# Side-chain edits in a nanobody against a YdhG-like protein

The surface considered here belongs to a YdhG-like domain-containing protein from Actinomycetes. It runs from a helix through a loop into a short stretch of strand, and takes in a patch near the N-terminus. Alanines and a methionine lie alongside charged side chains. The binder is a 115-residue nanobody (VHH).

Target sequence: MAQNPTVEEFLATLDHPRADDVRRLRAAIMASNADLTEHVKWKAPSFCARGVDRVTFRLFPEDHLQLVFHRGAKPQETAGFAFGDDTGLLRWADTDRAVLTLGDSADVAAKQDAIVALVERWVRV

Starting nanobody sequence: QLQLVESGGGLVQAGGSMRLSCAASRNIINYIMGWHRQAPGKQRELVAKIYYDYTYYADSVKGRFTISRDNTKNTVYLQMNSLKVEDTAVYYCAAMSPQTGETYWGQGTQVTVSS

Predicted structure:
Amino acid sequence: MAQNPTVEEFLATLDHPRADDVRRLRAAIMASNADLTEHVKWKAPSFCARGVDRVTFRLFPEDHLQLVFHRGAKPQETAGFAFGDDTGLLRWADTDRAVLTLGDSADVAAKQDAIVALVERWVRV
Amino acid sequence: QLQLVESGGGLVQAGGSMRLSCAASRNIINYIMGWHRQAPGKQRELVAKIYYDYTYYADSVKGRFTISRDNTKNTVYLQMNSLKVEDTAVYYCAAMSPQTGETYWGQGTQVTVSS
């Protein structure tokens, strides 16, 4: 029987060129006013609100550092769903699914506060 | 079971300062540590929290309160400056598991700010 690692265990052994940025951003998101839990899903840290995965890292292939904003693994009804992105950081893949792509460590640092604020708003809709 | 014990509360004049402490019965490094407060007749509200080097503050306390932790002493602090009468409340220390959301609470310490 294989057990899913905790996010701490996953990060402790993560072999990724951006691992330090992942650790920093994960901690900032978890410290936010978003009332989140975390677990490993889809081979990456995933942040849950009220038991539903809402923001998930995409770390692979090797050079990717992205956050996927979504409403869980199962498609949900989009009637009446709306979210305004005043930051311009989200690239929409569907009505209720978007991707935020990060460049180098300087880009991560520059966007961190905006990302945390975006997560706080996102998990409420 | 993680146990949390608050100390440092009491009576203070408006404009004064006070430091609260929260001693944990074991290592707290992997918990999201926080302070909440409950004024008479109001719901408990988040005041501040800390996870690693990252902090959050409620708007009503920004610039006046500072949360900190000393992992070698398993202790979390709340430095409260420029206290106002509306800061009067029972202050609770909390430790939340980031994996499960389970939260451990202290018994609370009364802070009373007199005009």

All structures and effects on binding described here are computed predictions, not measurements. Each candidate is compared with the baseline, the best design up to that point. Numbering is sequential along each chain and follows no antibody scheme. Target residues are labelled as such, and all others belong to the nanobody, whose binding loops are CDR1, CDR2 and CDR3.

## Candidate 1: Y54E/P98Y

Tyr54 in CDR2 becomes glutamate and Pro98 in CDR3 becomes tyrosine. The starting design has no reliable position on the target, so neither original residue has assignable partners. Computed binding goes down. The candidate is also unplaced, leaving no contacts to explain the loss.

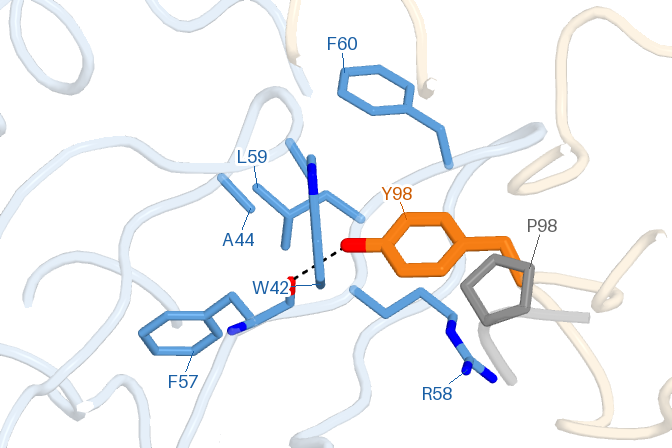
P98Y near target Trp42, Phe57 and Phe60, with the old binder laid onto the new pose; close-ups show old side chains gray, new ones orange and target residues blue. Dashes in these pictures mark polar contacts in a single prediction; some don't hold up in repeat predictions, and the text doesn't count them.

## Candidate 2: K49D/T100E

Acidic residues replace Lys49 in CDR2 and Thr100 in CDR3, both without defined contacts. Against the starting design, computed binding goes down. The pose remains uncertain, and the effect of removing a positive charge cannot be separated from that of adding negative ones.

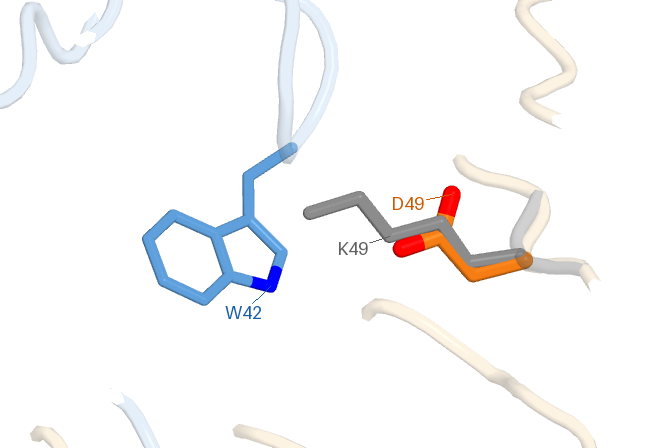
K49D near target Trp42, with the old binder laid onto the new pose.

## Candidate 3: K49L

Lys49 alone changes, trading its charged tip for the branched hydrocarbon of leucine. Computed binding goes down, and no dependable pose emerges. The lysine may contribute something that leucine cannot supply.

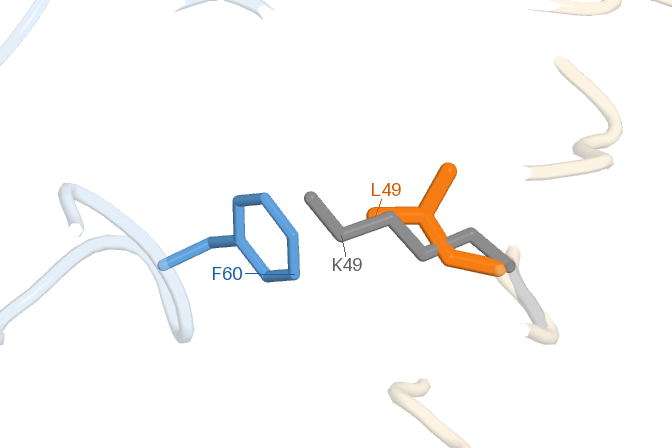
K49L near target Phe60, with the old binder laid onto the new pose.

## Candidate 4: P98L/T100H

In the still unplaced CDR3, leucine replaces the rigid Pro98 and histidine replaces Thr100. With this pair, computed binding goes down. The binder's position stays unresolved, so the cause is unclear.

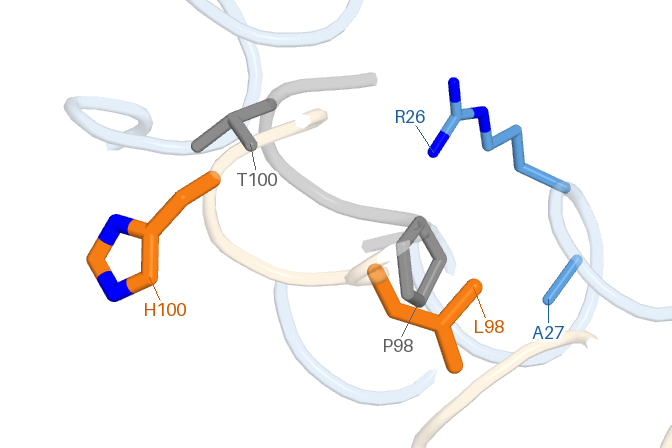
P98L/T100H near target Arg26 and Ala27, with the old binder laid onto the new pose.

## Candidate 5: N30Q/Y52W

Asn30 in CDR1 lengthens to glutamine and Tyr52 in CDR2 enlarges to tryptophan, neither having established partners. Computed binding goes down, again without a trustworthy pose to interpret. The starting design remains the baseline.

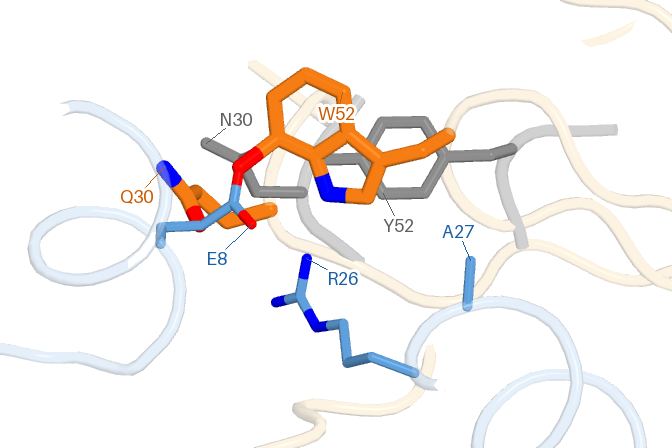
N30Q/Y52W with target Glu8, Arg26 and Ala27.

## Candidate 6: Y56L/P98S

Tyr56 in CDR2 becomes leucine and Pro98 becomes serine, both starting from undefined surroundings. Computed binding goes up sharply, and both edits enter the baseline.

The nanobody now takes a definite pose. Ser98 lies against Glu38 in the target strand and hydrogen-bonds to it, including backbone to backbone, while Leu56 has no persistent partner. Serine offers a backbone NH and a hydroxyl that proline lacks, which plausibly suits pairing with a strand. This comparison alone cannot divide the credit between the edits.

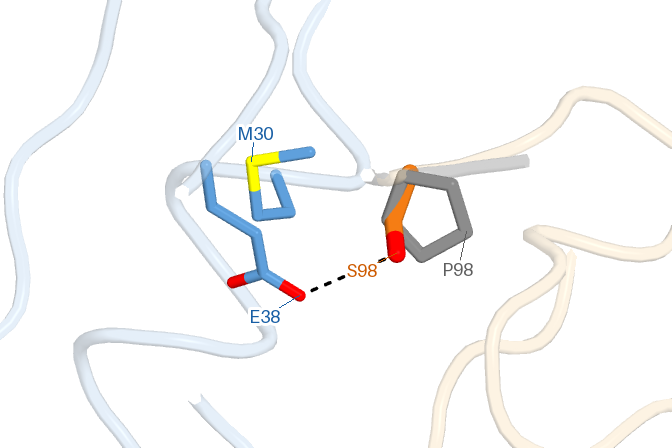
P98S with target Met30 and Glu38.

## Candidate 7: L56Y

Leu56, which makes no steady contact, returns to tyrosine while Ser98 stays. Computed binding goes down steeply, showing that the leucine matters in its own right.

Tyr56 rests against target Asn33 and hydrogen-bonds to it, but the interface shifts. Lys49 and Tyr51 come against target Ala31, and Gln99 against target Thr6. Meanwhile Lys49 loses its hydrogen bond to the target Ala31 backbone, Ile32 leaves target Met30, and Tyr52 leaves target Glu8. The larger ring probably gains its contact at the expense of the overall fit.

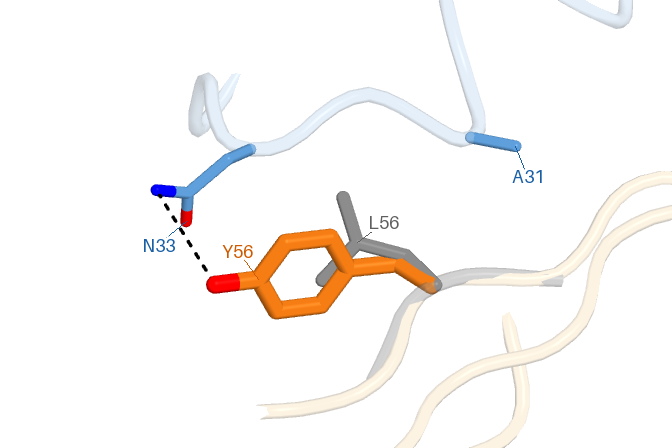
L56Y with target Ala31 and Asn33, the old binder laid onto the new pose.

## Candidate 8: Y51R

Arginine replaces Tyr51 in CDR2, which covers Arg26, Ala27 and Met30 on the target helix and hydrogen-bonds to target Arg26 and Glu38. Computed binding goes down by a wide margin, and the pose becomes uncertain. Losing the ring and bringing a positive charge near target Arg26 are both plausible causes.

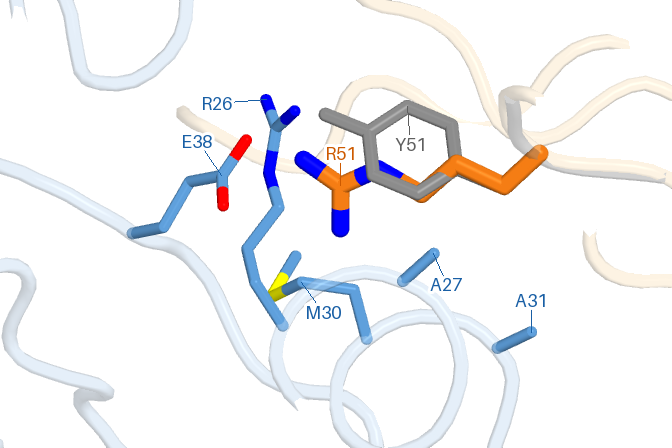
Y51R with target Arg26, Met30 and Glu38, the variant laid onto the earlier pose.

## Candidate 9: K49F/S98N

Lys49, which hydrogen-bonds to the backbone of target Ala31 and Ser32, becomes phenylalanine. Ser98, the partner of target Glu38, becomes asparagine. Computed binding goes far down, and the candidate cannot be placed reliably. Phenylalanine's side chain cannot donate hydrogen bonds to the carbonyls at a helix end, and asparagine may crowd the strand. Either could be responsible.

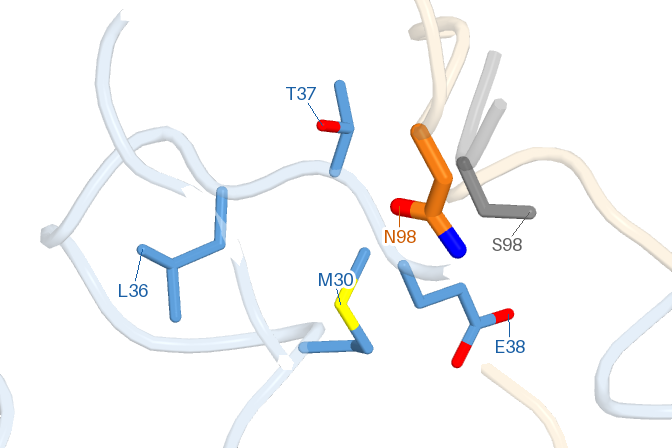
S98N with target Leu36, Thr37 and Glu38, the variant laid onto the earlier pose.

## Candidate 10: I32L/Y51M

Ile32 in CDR1 becomes leucine and Tyr51 becomes methionine, changing two residues that lie against target Met30. Here computed binding goes down heavily, with no clear pose left. Both replacements are hydrophobic, suggesting that this patch also needs a particular shape or the tyrosine's hydrogen bonds. The effect of I32L alone is unknown.

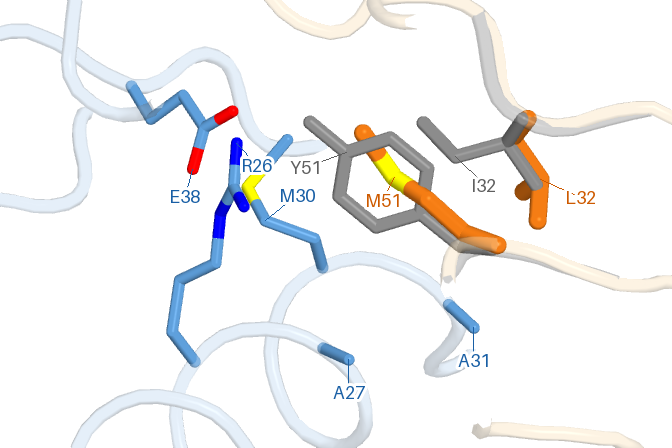
I32L/Y51M with target Arg26, Met30 and Glu38, the variant laid onto the earlier pose.

## Candidate 11: Y51L

Tyr51, which bridges the target's helix and strand, changes on its own to leucine. Computed binding goes down sharply and the defined pose disappears. Since an uncharged replacement also fails, repulsion is probably not the whole explanation for Y51R. Both edits remove the aromatic ring and its hydroxyl.

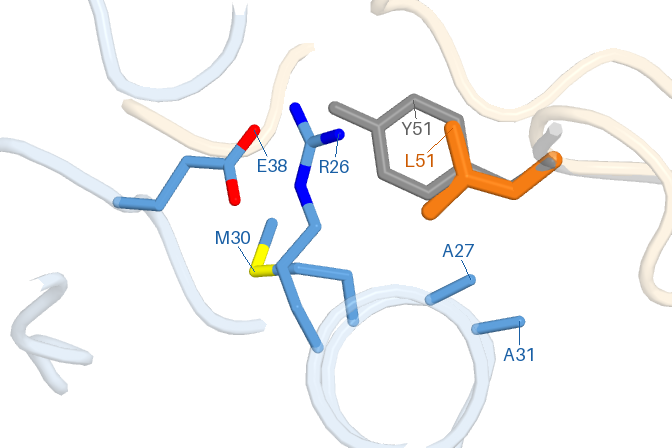
Y51L with target Arg26, Met30 and Glu38, the variant laid onto the earlier pose.

## Candidate 12: Q99S

Gln99 in CDR3, which only grazes target Thr6, Thr37 and Glu38, shortens to serine. Computed binding goes down. Ser99 still brushes target Thr37 and Glu38 but no longer reaches target Thr6. Glutamine's length may help, although such faint contacts explain little.

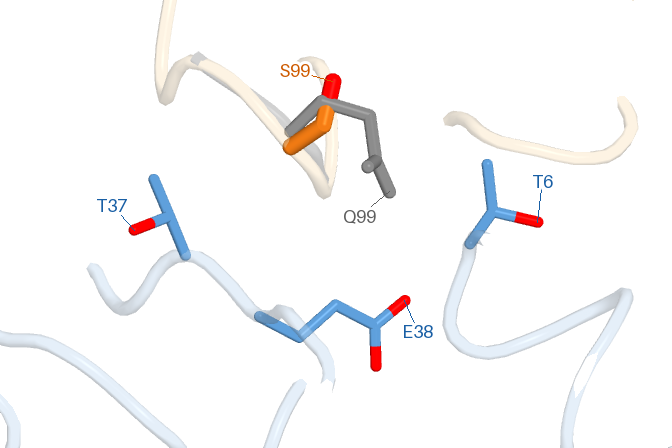
Q99S with target Thr6, Thr37 and Glu38.

## Candidate 13: Y52F/G101A

Tyr52, lying against target Glu8 and Arg26, loses its hydroxyl to become phenylalanine. Gly101 in CDR3, in marginal contact with target Thr37, becomes alanine. Computed binding goes up, and the pair is carried forward.

Phe52 keeps the same partners, so the ring appears sufficient there. Ala101 meets target Asp35, while Lys49 gives up its hydrogen bond to the target Ser32 backbone. The added methyl may improve packing or steady CDR3, but the gain cannot be assigned to either edit.

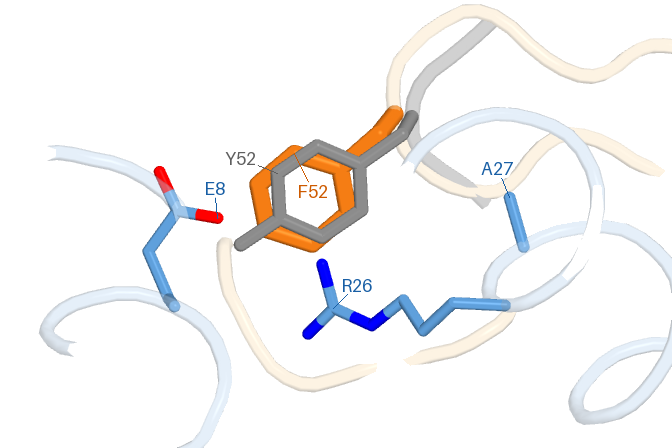
Y52F with target Glu8, Arg26 and Ala27.

## Candidate 14: N30S/L56Y

Serine replaces Asn30 and tyrosine replaces Leu56, neither of which has a lasting target contact. Relative to the new baseline, computed binding goes down greatly.

Ser30 finds no steady partner, while Tyr56 again packs and hydrogen-bonds with target Asn33. Lys49 and Tyr51 settle against target Ala31, the lysine's hydrogen bond moves from the backbone of target Ala31 to that of target Ser32, and Ile32 loses target Met30 and Ala31. The resemblance to candidate 7 suggests displacement by tyrosine, though N30S may also contribute.

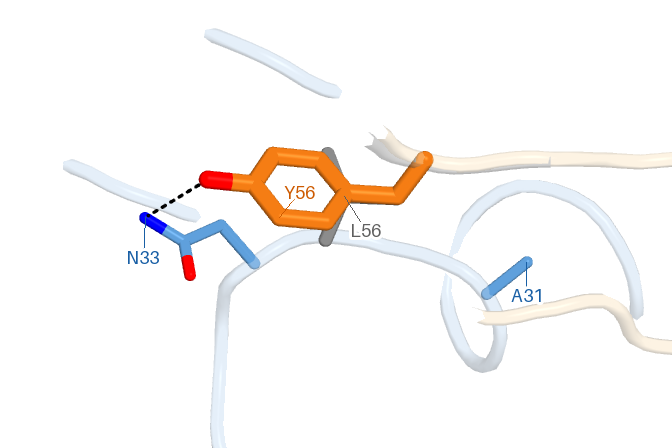
L56Y with target Ala31 and Asn33, the old binder laid onto the new pose.

## Candidate 15: T55A

Thr55 in CDR2, with no regular partner on the target, is trimmed to alanine. Computed binding goes up, and Ala55 joins the baseline.

The alanine makes no steady contact either, but Leu56 now rests on target Ala31, and Met96 in CDR3 on target Ala34. The benefit therefore seems indirect: a smaller residue may let CDR2 settle so that other hydrophobic side chains reach the surface.

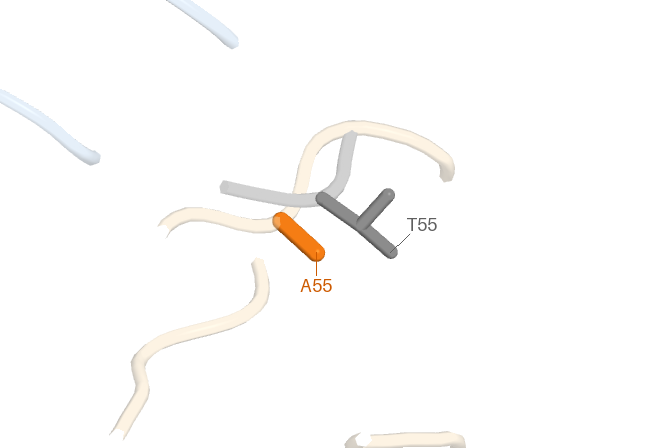
T55A, with no target residue close enough to be drawn.

## Candidate 16: L56Y

Leu56, now seated against target Ala31 and Ser32, changes to tyrosine with Ala55 beside it. Computed binding goes down steeply.

Tyr56 only skims target Asn33. Lys49 regains a hydrogen bond to the target Ser32 backbone, but Ile32, Tyr51 and Met96 lose their packing with target Ala31, Ala27 and Ala34, respectively. In each background tried, introducing this ring costs contacts elsewhere, consistent with its being too bulky for the position.

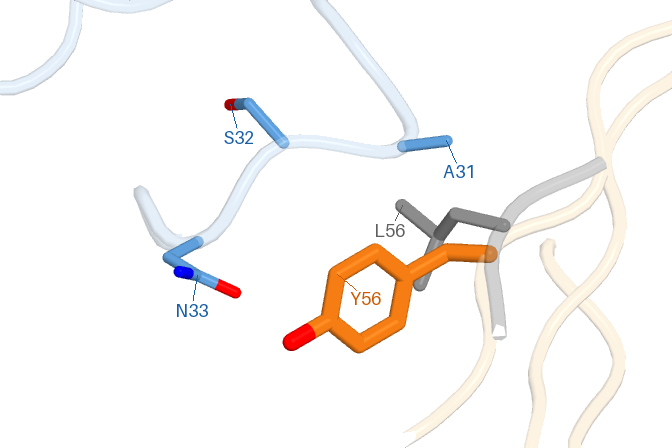
L56Y with target Ala31, Ser32 and Asn33.

## Candidate 17: N30S

Asn30, which in this baseline lightly touches target Thr6, Glu8 and Arg26, becomes serine with no accompanying edit. Computed binding goes far down. Ser30 has no stable contact, but losing such slight interactions hardly explains so large a drop. Asparagine may help to shape CDR1.

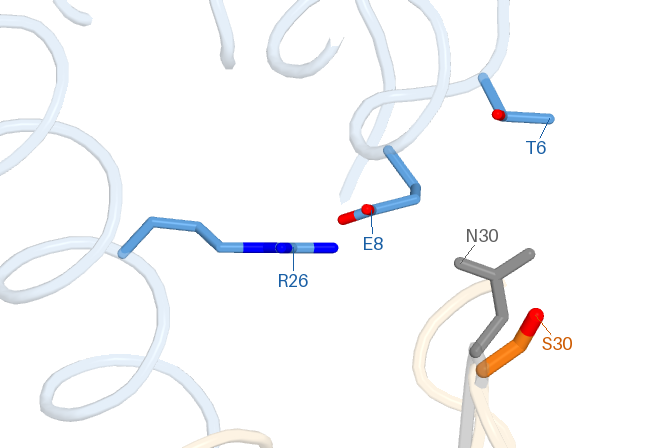
N30S with target Thr6, Glu8 and Arg26.

## Candidate 18: I29Y/Y51F

Ile29 in CDR1, resting on target Glu8, becomes tyrosine. Tyr51, hydrogen-bonded to target Arg26 and Glu38, becomes phenylalanine. With both edits, computed binding goes down sharply.

Tyr29 holds no steady contact. Phe51 covers target Arg26, Ala27, Met30 and Ala31 but forms neither hydrogen bond. This suggests that the ring preserves the pose while the hydroxyl adds predicted strength, although the loss at position 29 could equally account for the decline.

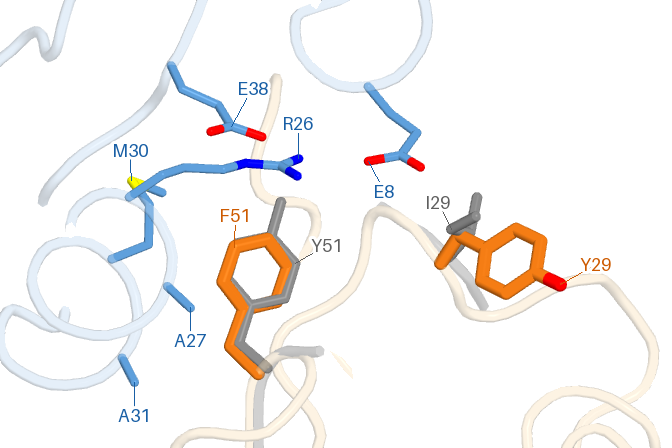
I29Y/Y51F with target Glu8, Arg26, Met30 and Glu38.

## Candidate 19: Y51E/S98K

Glutamate replaces Tyr51 and lysine replaces Ser98, altering both hydrogen-bond partners of target Glu38. Computed binding goes down by a large amount, and no reliable pose remains. Glu51 may be repelled by target Glu38, while Lys98, despite its complementary charge, may be too long for the serine's place.

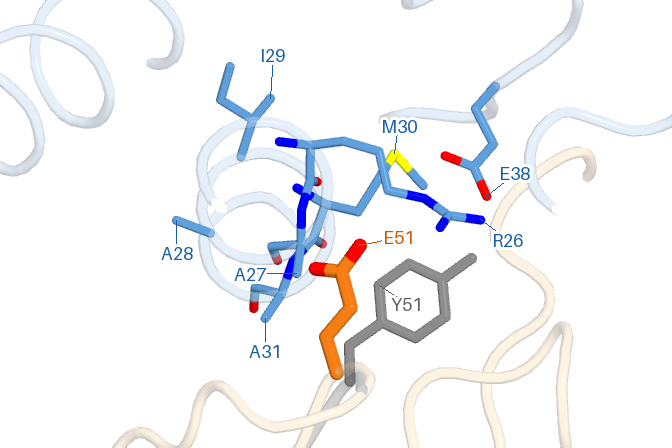
Y51E with target Arg26, Met30 and Glu38, the variant laid onto the earlier pose.

## The design carrying Y52F/T55A/Y56L/P98S/G101A

Candidate 15 is the best design overall. From the start to this design, computed binding goes up greatly, and the interface is predicted with confidence.

Final nanobody sequence: QLQLVESGGGLVQAGGSMRLSCAASRNIINYIMGWHRQAPGKQRELVAKIYFDYALYADSVKGRFTISRDNTKNTVYLQMNSLKVEDTAVYYCAAMSSQTAETYWGQGTQVTVSS

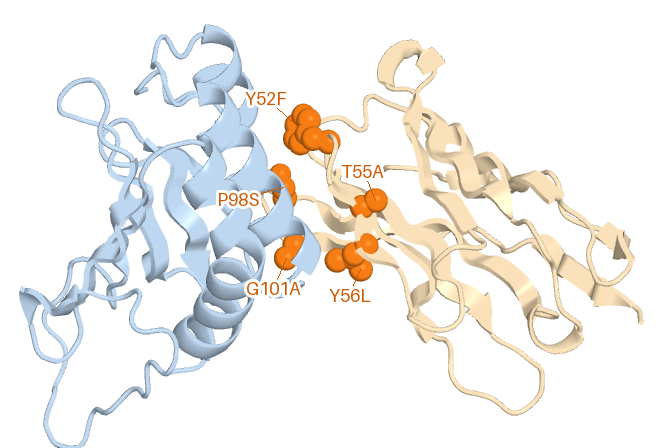
The final complex, with the target pale blue, the binder pale orange and side chains that differ from the start as orange spheres.

The predictions favor a binder that covers the target helix with closely fitting hydrophobic groups and hydrogen-bonds to the adjoining strand. Tyr51 does both, with its ring over target Ala27 and Met30 and its hydroxyl suited to target Arg26 and Glu38. Position 98 favors a small polar serine that pairs with target Glu38, and position 49 a lysine that donates to the target Ala31 backbone.

Around this centre, aliphatic Ile32 and Leu56 pack against the helix, Tyr54 covers target Ala27, Ala28 and Ala31, and Met96 meets target Ala34. Ile29 and Phe52 lie against target Glu8. Alanine is preferred to threonine at position 55, Phe52 and Ala101 are favored as a pair, and Asn30 and Gln99 are worth keeping despite their faint contacts.

The predictions argue against replacing Tyr51 or Lys49, shortening residue 30 or 99 to serine, and, on the evidence of paired edits only, enlarging residue 98. They also consistently disfavor tyrosine at position 56, where even a new hydrogen bond does not appear to make up for packing lost elsewhere.